# A nanobody against a DUF4440 protein, change by change

A tryptophan, on a strand it shared with glutamate and phenylalanine, was the landmark of this site on a DUF4440 domain-containing protein from Actinomycetes. The binder was a 116-residue nanobody.

Target sequence: MDDTSEHAEFHDLLDRWAAAIVANDADAIASFAEPDWVIVGPEGGPSRLSDFLAVVRSGELTHSEMTFEILDVRRFGDIALVLAHGTNKGEWQGEPFSADEWVSEAFVRRADGWRCVQSALTPNYAAATPPTAR

Starting nanobody: QVQLQESGGGLVQAGGSLRLSCVASGRTISNMIMVWFRQAPGKERKFVAAIQGDRTDYAESVKGRFTISRDNAKNTVHLQMNSLKPEDTAVYYCHSAVFLVYLDYWGKGTQVTVSS

Folding the sequences together gives this model.
């Protein structure tokens, strides 16, 4: 499998996971992750799949848009490391939010497909407008 | 919009106890990450304790002496502080965050002073 084919495979995978998230369908979302999946973000320590599913199921967290652009895929046997640029929009308890972020995902190969075991997110501060030059 | 209000601070002798409360208004906090921080005069703000779901975490310096808990019916987070030491003297801040979402909120803080 060449590099272009691997980018297409993981782009499709992330697009399908994003579609589940935008559908706000907790069971569909869960099908892309291992039960012991963890995520680390800028605002707190490691969160778990059960934490994510709880806020989706309660309706407190909704997403209306989510897009990924694959930057790199590195495969080591049954492990894949995926780096992406991501944007999304949604609401938390009715308050709108948007995000522009760097996304790191670790996937493991299972008989029925790739499953995410770990995610890390950091804000994309590069979108800040630089000061006007003289 | 979440507003956080701390209470329960004050002056206490070393070895004593205090119970801090952080009452949230405007939003339900039951599924948020709730954190206590403290800041001594002239020092950086430091992590004290956190609660998310049923999981808790503590700074090593307070482990075994402090207990974080949440009362979802009252939309309140507590910090029970036992065996207080002078080095626990600080302004204690309540903080809430939503994982996966860049929204966070801070209280105004409550002063804890532990005399020797």
């Amino acid at each position: 499998m060449d590099d272009t084919s691997e980018h297409a495979e993981f782009h499709d995978l992330l697009d399908r996971w994003a579609a589940a998230i935008v559908a706000n369908d907790a069971d569909a979302i869960a099908s892309f992750a291992e039960p012991d999946w963890v995520i680390v973000g800028p605002e707190g320590g490691p969160s778990r799949l059960s934490d994510f599913l709880a806020v989706v199921r309660s309706g407190e967290l909704t997403h209306s848009e989510m897009t990924f652009e694959i930057l790199d895929v590195r495969r080591f046997g049954d492990i894949a490391l995926v780096l992406a640029h991501g944007t999304n929009k949604g609401e938390w308890q009715g308050e709108p939010f948007s995000a522009d972020e760097w996304v790191s995902e670790a996937f493991v190969r299972r008989a029925d497909g790739w499953r995410c075991v770990q995610s890390a997110l950091t804000p994309n501060y590069a979108a800040a407008t630089p000061p006007t030059a003289r | 919009q979440v507003q956080l209000q701390e209470s329960g601070g004050g002056l206490v002798q070393a070895g004593g106890s205090l119970r801090l409360s952080c009452v949230a208004s405007g939003r339900t906090i039951s599924n948020m990450i709730m954190v206590w921080f403290r800041q001594a005069p002239g020092k950086e703000r430091k992590f004290v304790a956190a609660i998310q779901g049923d999981r808790t975490d503590y700074a090593e310096s307070v482990k075994g002496r402090f207990t974080i808990s949440r009362d979802n019916a009252k939309n309140t987070v507590h910090l029970q502080m036992n065996s207080l030491k002078p080095e626990d003297t600080a302004v204690y801040y309540c903080h809430s965050a939503v994982f996966l979402v860049y929204l966070d909120y801070w209280g105004k803080g409550t002063q804890v002073t532990v005399s020797s």

Every structure and binding outcome here was computed, not measured. Numbering is sequential along each chain and follows no antibody scheme. Each trial altered the parent, meaning the best design so far, in its binding loops (CDR1, CDR2 and CDR3).

## Trial 1: p.Val98Glu

Val98, in CDR3, rested against that landmark, target Trp92. Compared with the parent, p.Val98Glu was predicted to reduce affinity sharply. No reliable bound arrangement emerged. Burying a carboxylate against an aromatic ring probably cost too much in lost hydration.

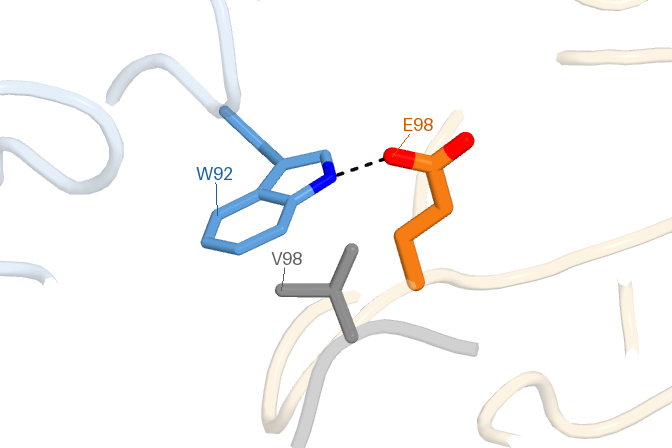
The p.Val98Glu change beside target Trp92, with the old side chain gray, the new one orange and the target blue. The close-ups each come from a single predicted structure, whose polar contacts are dashed; only those that persist from model to model count as bonds in the text.

## Trial 2: p.Met32Phe + p.Gln52Tyr + p.Phe99Ser + p.Tyr102Ile

Binder Met32 touched target Trp92, and Gln52 hydrogen-bonded to target Ser47. In CDR3, Phe99 lay against target Ile39, Ser47, Asp51 and Phe52, while Tyr102 hydrogen-bonded to target Glu101. With all four altered, the binder's modelled grip loosened greatly. The complex could not be placed with confidence, so no single change could be blamed.

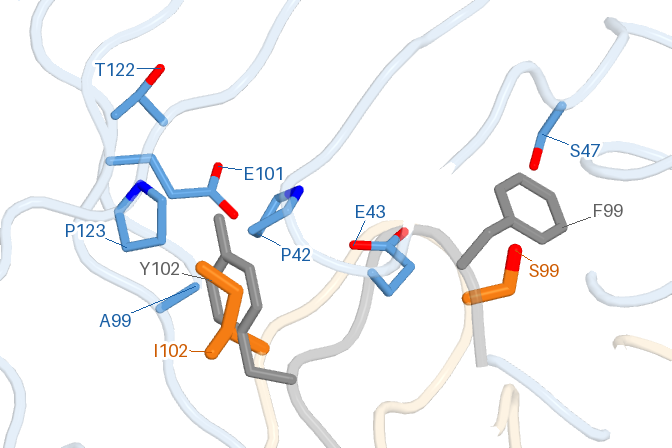
The p.Tyr102Ile + p.Phe99Ser changes near target Pro42, Ser47, Glu101 and Pro123.

## Trial 3: p.Asp104Glu

Asp104, in CDR3, sat near the like charge of target Glu43. When it became glutamate, predicted binding stayed about level, and the parent was kept. Glu104 made no lasting contact, suggesting that the original repulsion had mattered little.

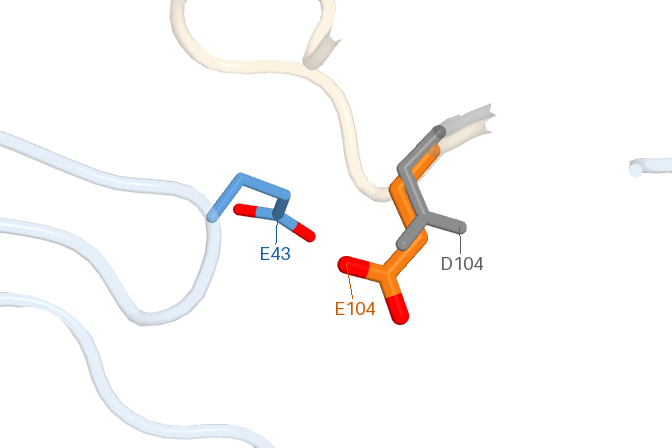
The p.Asp104Glu change with target Glu43.

## Trial 4: p.Arg27Gln + p.Ile33Tyr + p.Arg55Met + p.Leu103Gly

Binder Arg27 and Arg55 formed salt bridges with target Glu95 and Asp51, respectively. Ile33 grazed target Gly44 and Ser47, and Leu103 leaned on target Glu95. The model suggested that these changes severely hindered recognition. It gave no trustworthy complex. Lost charge pairing or crowding by the tyrosine could have contributed, but neither was isolated.

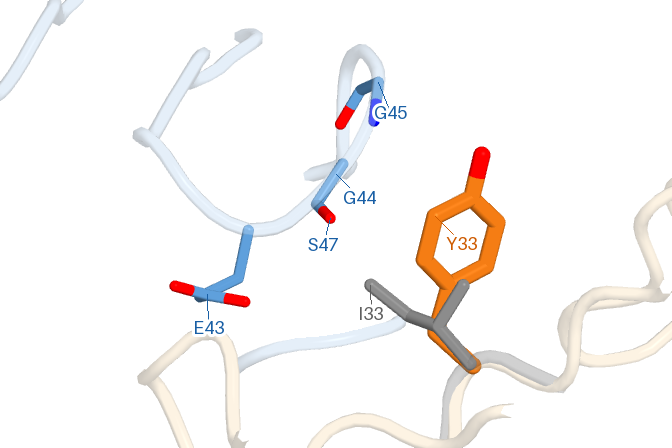
The p.Ile33Tyr change, overlaid on the parent's pose, near target Glu43, Gly44, Gly45 and Ser47.

## Trial 5: p.Tyr102Lys

Tyr102, in CDR3, covered target Pro42, Ala99 and Pro123 and hydrogen-bonded to target Glu101. The lysine variant's affinity was estimated to be close to the parent's, and it was not adopted. Lys102 lay against target Glu43, and binder Ile33 settled on target Gly44. A positive charge near an acid may have offset the loss of the ring.

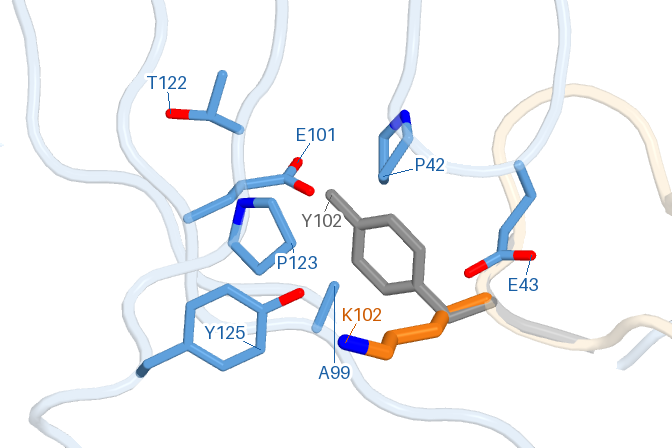
The p.Tyr102Lys change among target Pro42, Glu43, Ala99, Glu101 and Pro123.

## Trial 6: p.Asn31His + p.Gln52Phe + p.Ala97Arg + p.Val98Thr

Binder Asn31 met target Val55 and Glu60, Gln52 met target Ser47 and Asp51, Ala97 brushed target Glu43, and Val98 touched target Trp92. Together, the changes were predicted to reduce affinity.

His31 and Thr98 kept the old contacts, and Arg97 hydrogen-bonded to the backbone of target Glu43. Phe52 still touched target Asp51 but lost the bond to Ser47. That loss, or a hydroxyl beside the tryptophan, may have outweighed any gain.

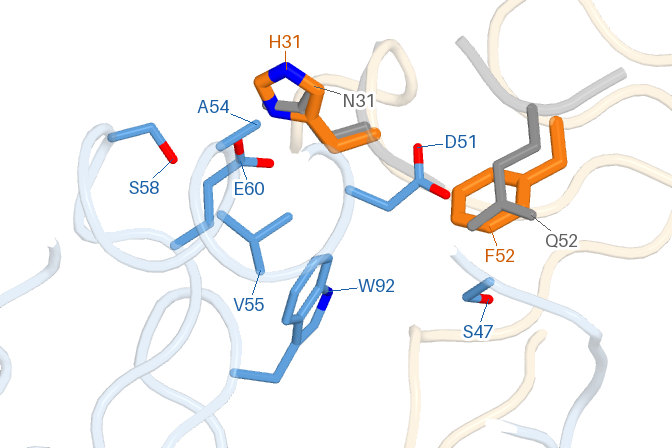
The p.Asn31His + p.Gln52Phe changes near target Ser47, Asp51, Val55 and Glu60.

## Trial 7: p.Phe99Ile

Phe99, in CDR3, occupied the patch formed by target Ile39, Ser47, Asp51 and Phe52. Replacing it with isoleucine tightened the computed grip, and this variant became the parent. Ile99 kept those partners except Ile39, so the contacts alone did not explain the gain. A smaller, branched hydrophobe perhaps fitted with less strain.

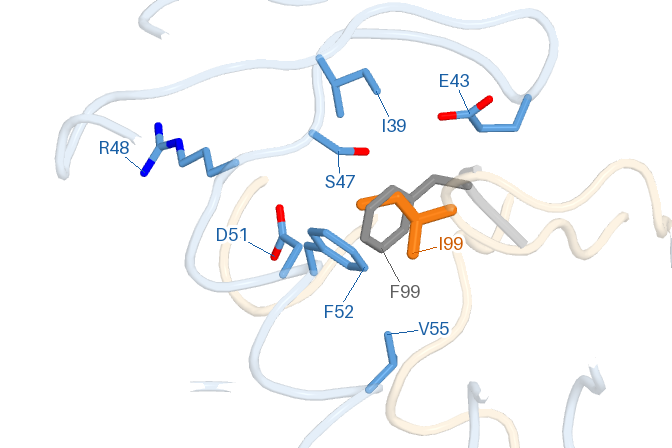
The p.Phe99Ile change with target Ile39, Ser47, Asp51 and Phe52.

## Trial 8: p.Asn31His + p.Asp57Thr + p.Val98Thr + p.Ile99Phe

Binder Asn31 hydrogen-bonded to target Glu60, while Asp57, in CDR2, had no regular partner. Val98 touched target Trp92, and Ile99 touched target Ser47, Asp51 and Phe52. With these changes made, predicted binding fell steeply.

His31 and Thr98 held similar contacts, Thr57 stayed unengaged, and Phe99 regained target Ile39. Binder Asp104 again approached the like-charged target Glu43. Undoing the isoleucine probably explained part of the drop, and Thr98 had now appeared in two unfavorable combinations.

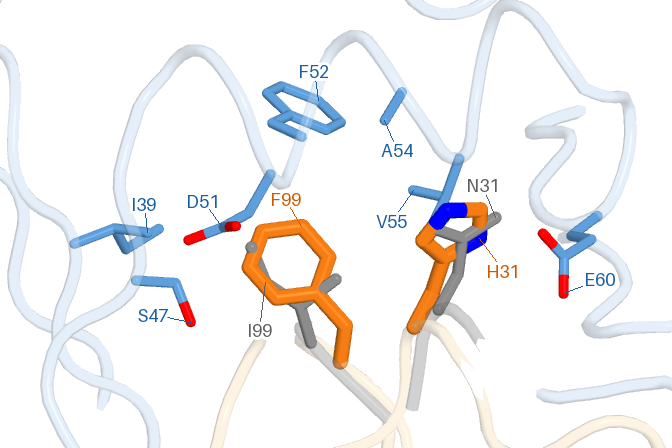
The p.Ile99Phe + p.Asn31His changes near target Ile39, Phe52, Val55 and Glu60.

## Trial 9: p.Gly53Phe

Gly53, in CDR2, had no persistent contact with the target. The model suggested that phenylalanine here enhanced recognition, and the change joined Ile99 in the parent. The ring lay on target Asp51 and Ala54, probably covering helix surface that glycine, lacking a side chain, had left unused.

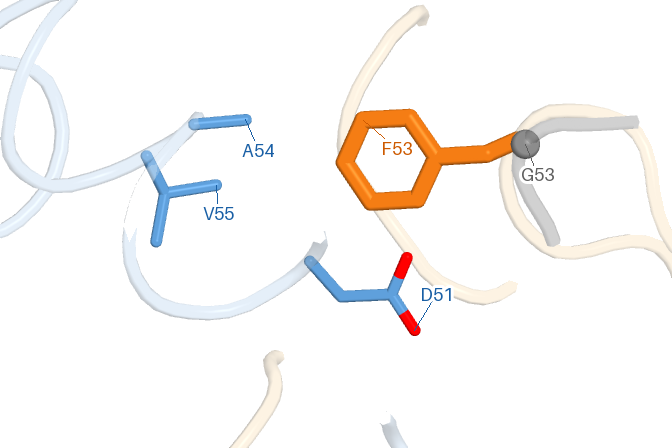
The p.Gly53Phe change beside target Asp51, Ala54 and Val55.

## Trial 10: p.Thr28Ser + p.Asn31His + p.Gln52Phe + p.Ile99Phe

The backbone of binder Thr28 hydrogen-bonded to target Gln93. Asn31 bonded to target Glu60 and Gln52 to target Ser47, while Ile99 sat against target Ser47, Asp51 and Phe52. The variant's affinity was estimated to be lower than the parent's.

Ser28 and His31 preserved their bonds, Phe52 traded target Ser47 for contact with Asp51, and Phe99 also reached target Val55. Binder Ile33 lost touch with target Glu43. The restored ring at 99 and the missing hydrogen bond were plausible costs.

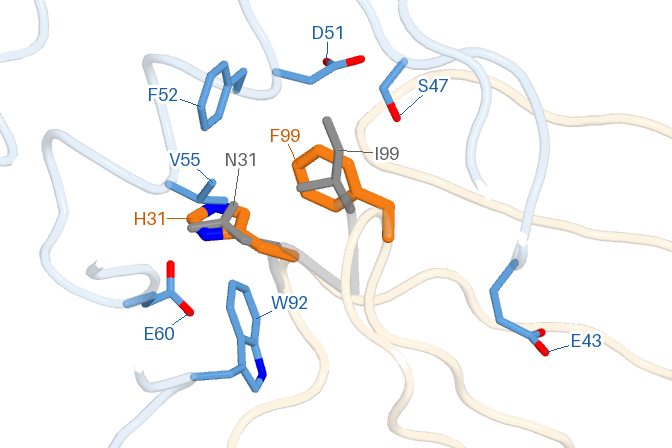
The p.Ile99Phe + p.Asn31His changes with target Ser47, Asp51, Phe52, Val55 and Glu60.

## Trial 11: p.Phe53Tyr

Binder Phe53 rested on target Asp51 and Ala54, and tyrosine added only a hydroxyl. This change was predicted to reduce affinity greatly. Tyr53 kept target Asp51 but lost Ala54. The hydroxyl, which needs both room and a polar partner, may have pushed the ring out of place.

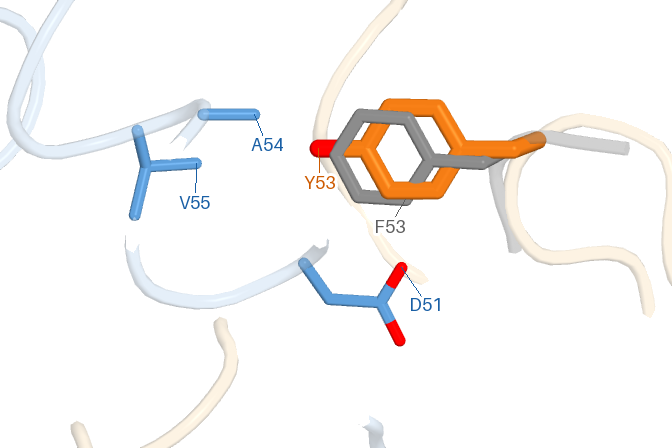
The p.Phe53Tyr change beside target Asp51, Ala54 and Val55.

## Trial 12: p.Asn31His

Asn31, in CDR1, touched target Val55 and hydrogen-bonded to target Glu60. Histidine left the modelled grip much as it was, and the parent stood. His31 reproduced those contacts, suggesting that it had not driven the losses in earlier combinations.

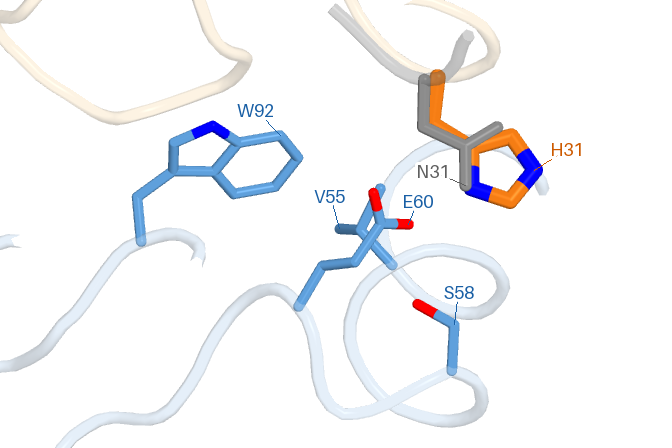
The p.Asn31His change near target Val55, Ser58, Glu60 and Trp92.

## Trial 13: p.Phe53His + p.Ala97Ser + p.Ile99Val + p.Val101Ile

Binder Phe53 covered target Asp51 and Ala54. In CDR3, Ala97 touched target Glu43, Ile99 the patch around target Phe52, and Val101 target Phe97. With all four replaced, predicted binding dropped a long way.

His53 hydrogen-bonded to target Asp51 but left Ala54, and Ser97 bonded to the backbone of target Glu43. Val99 exchanged target Asp51 for Ile39, while Ile101 added target Leu61 and Trp92. Binder Ile33 and Leu103 both lost contacts. A more polar ring at 53 may have hurt, as tyrosine had, though its effect was not separated from the rest.

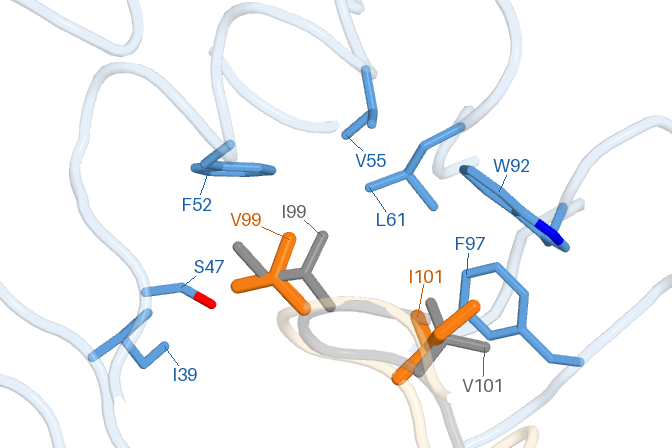
The p.Ile99Val + p.Val101Ile changes among target Ile39, Phe52, Leu61, Trp92 and Phe97.

## Trial 14: p.Gln52Asn

Gln52, in CDR2, hydrogen-bonded to target Ser47. The model suggested that asparagine scarcely affected recognition, so glutamine stayed. Asn52 kept that bond and also reached the backbone of target Pro46. Either amide apparently served, and the added bond brought no evident benefit.

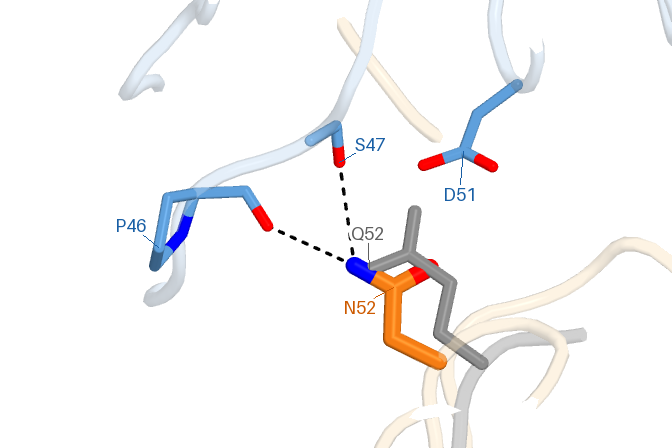
The p.Gln52Asn change with target Pro46, Ser47 and Asp51.

## Trial 15: p.Thr28Ser + p.Asn31His + p.Ala97Arg + p.Leu103Arg

In CDR1, Thr28 and Asn31 bonded to target Gln93 and Glu60, respectively. In CDR3, Ala97 touched target Glu43, and Leu103 lay on target Glu95 and Phe97. The variant's affinity was estimated to be higher than the parent's, and all four changes were kept.

Ser28 and His31 retained the old contacts. Arg97 hydrogen-bonded to the target backbone at Pro42 and Glu43, and Arg103 did so at target Glu95 and Pro96, although binder Tyr105 lost its bond to that glutamate. Long, positive hydrogen-bond donors suit carbonyls on an acidic surface, so the arginines were the likeliest contributors, but neither was tested alone.

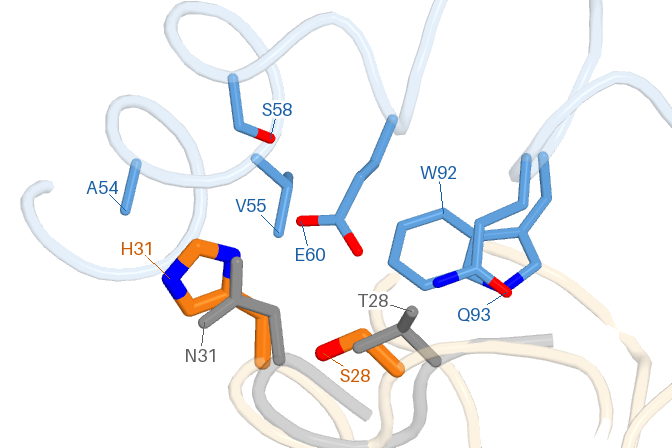
The p.Asn31His + p.Thr28Ser changes near target Val55, Glu60, Trp92 and Gln93.

## The resulting design

The best design carried p.Thr28Ser + p.Asn31His + p.Gly53Phe + p.Ala97Arg + p.Phe99Ile + p.Leu103Arg. It was predicted to bind far better than the starting nanobody, with a confidently modelled interface.

Final sequence: QVQLQESGGGLVQAGGSLRLSCVASGRSISHMIMVWFRQAPGKERKFVAAIQFDRTDYAESVKGRFTISRDNAKNTVHLQMNSLKPEDTAVYYCHSRVILVYRDYWGKGTQVTVSS

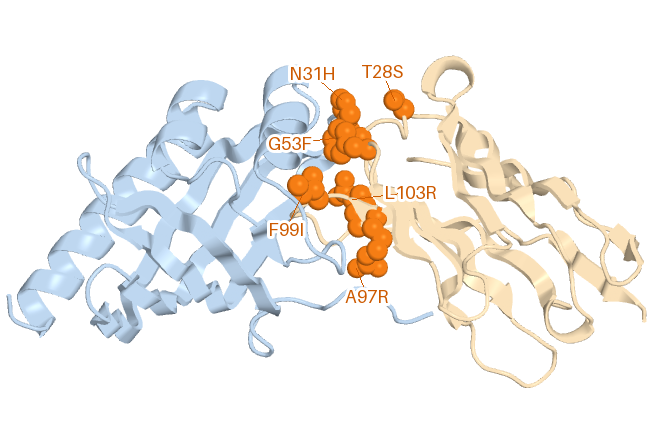
The whole final complex, with the target pale blue, the binder pale orange and the side chains that differ from the start as orange spheres.

## What this target wanted from a binder

The predictions favored a hydrophobic CDR3 center: Val98 on target Trp92, isoleucine over phenylalanine at 99 beside target Phe52, Leu100 on target Ile39 and Phe52, and Val101 on target Phe97. They also favored phenylalanine at binder position 53, against the target helix.

Around that center, they favored polar partners: an amide at 52 for target Ser47, asparagine or histidine at 31 for target Glu60 and, within a combined change, arginines at 97 and 103 reaching the target backbone. Binder Arg55 kept its salt bridge to target Asp51, while position 102 accepted tyrosine or lysine, and 104 either acid.

The clearest things to avoid were glutamate at binder position 98 and tyrosine at 53. Threonine at 98, phenylalanine at 52, histidine at 53 and removal of Arg27 or Arg55 were suspect only from combinations. Added contacts alone were a poor guide to predicted binding.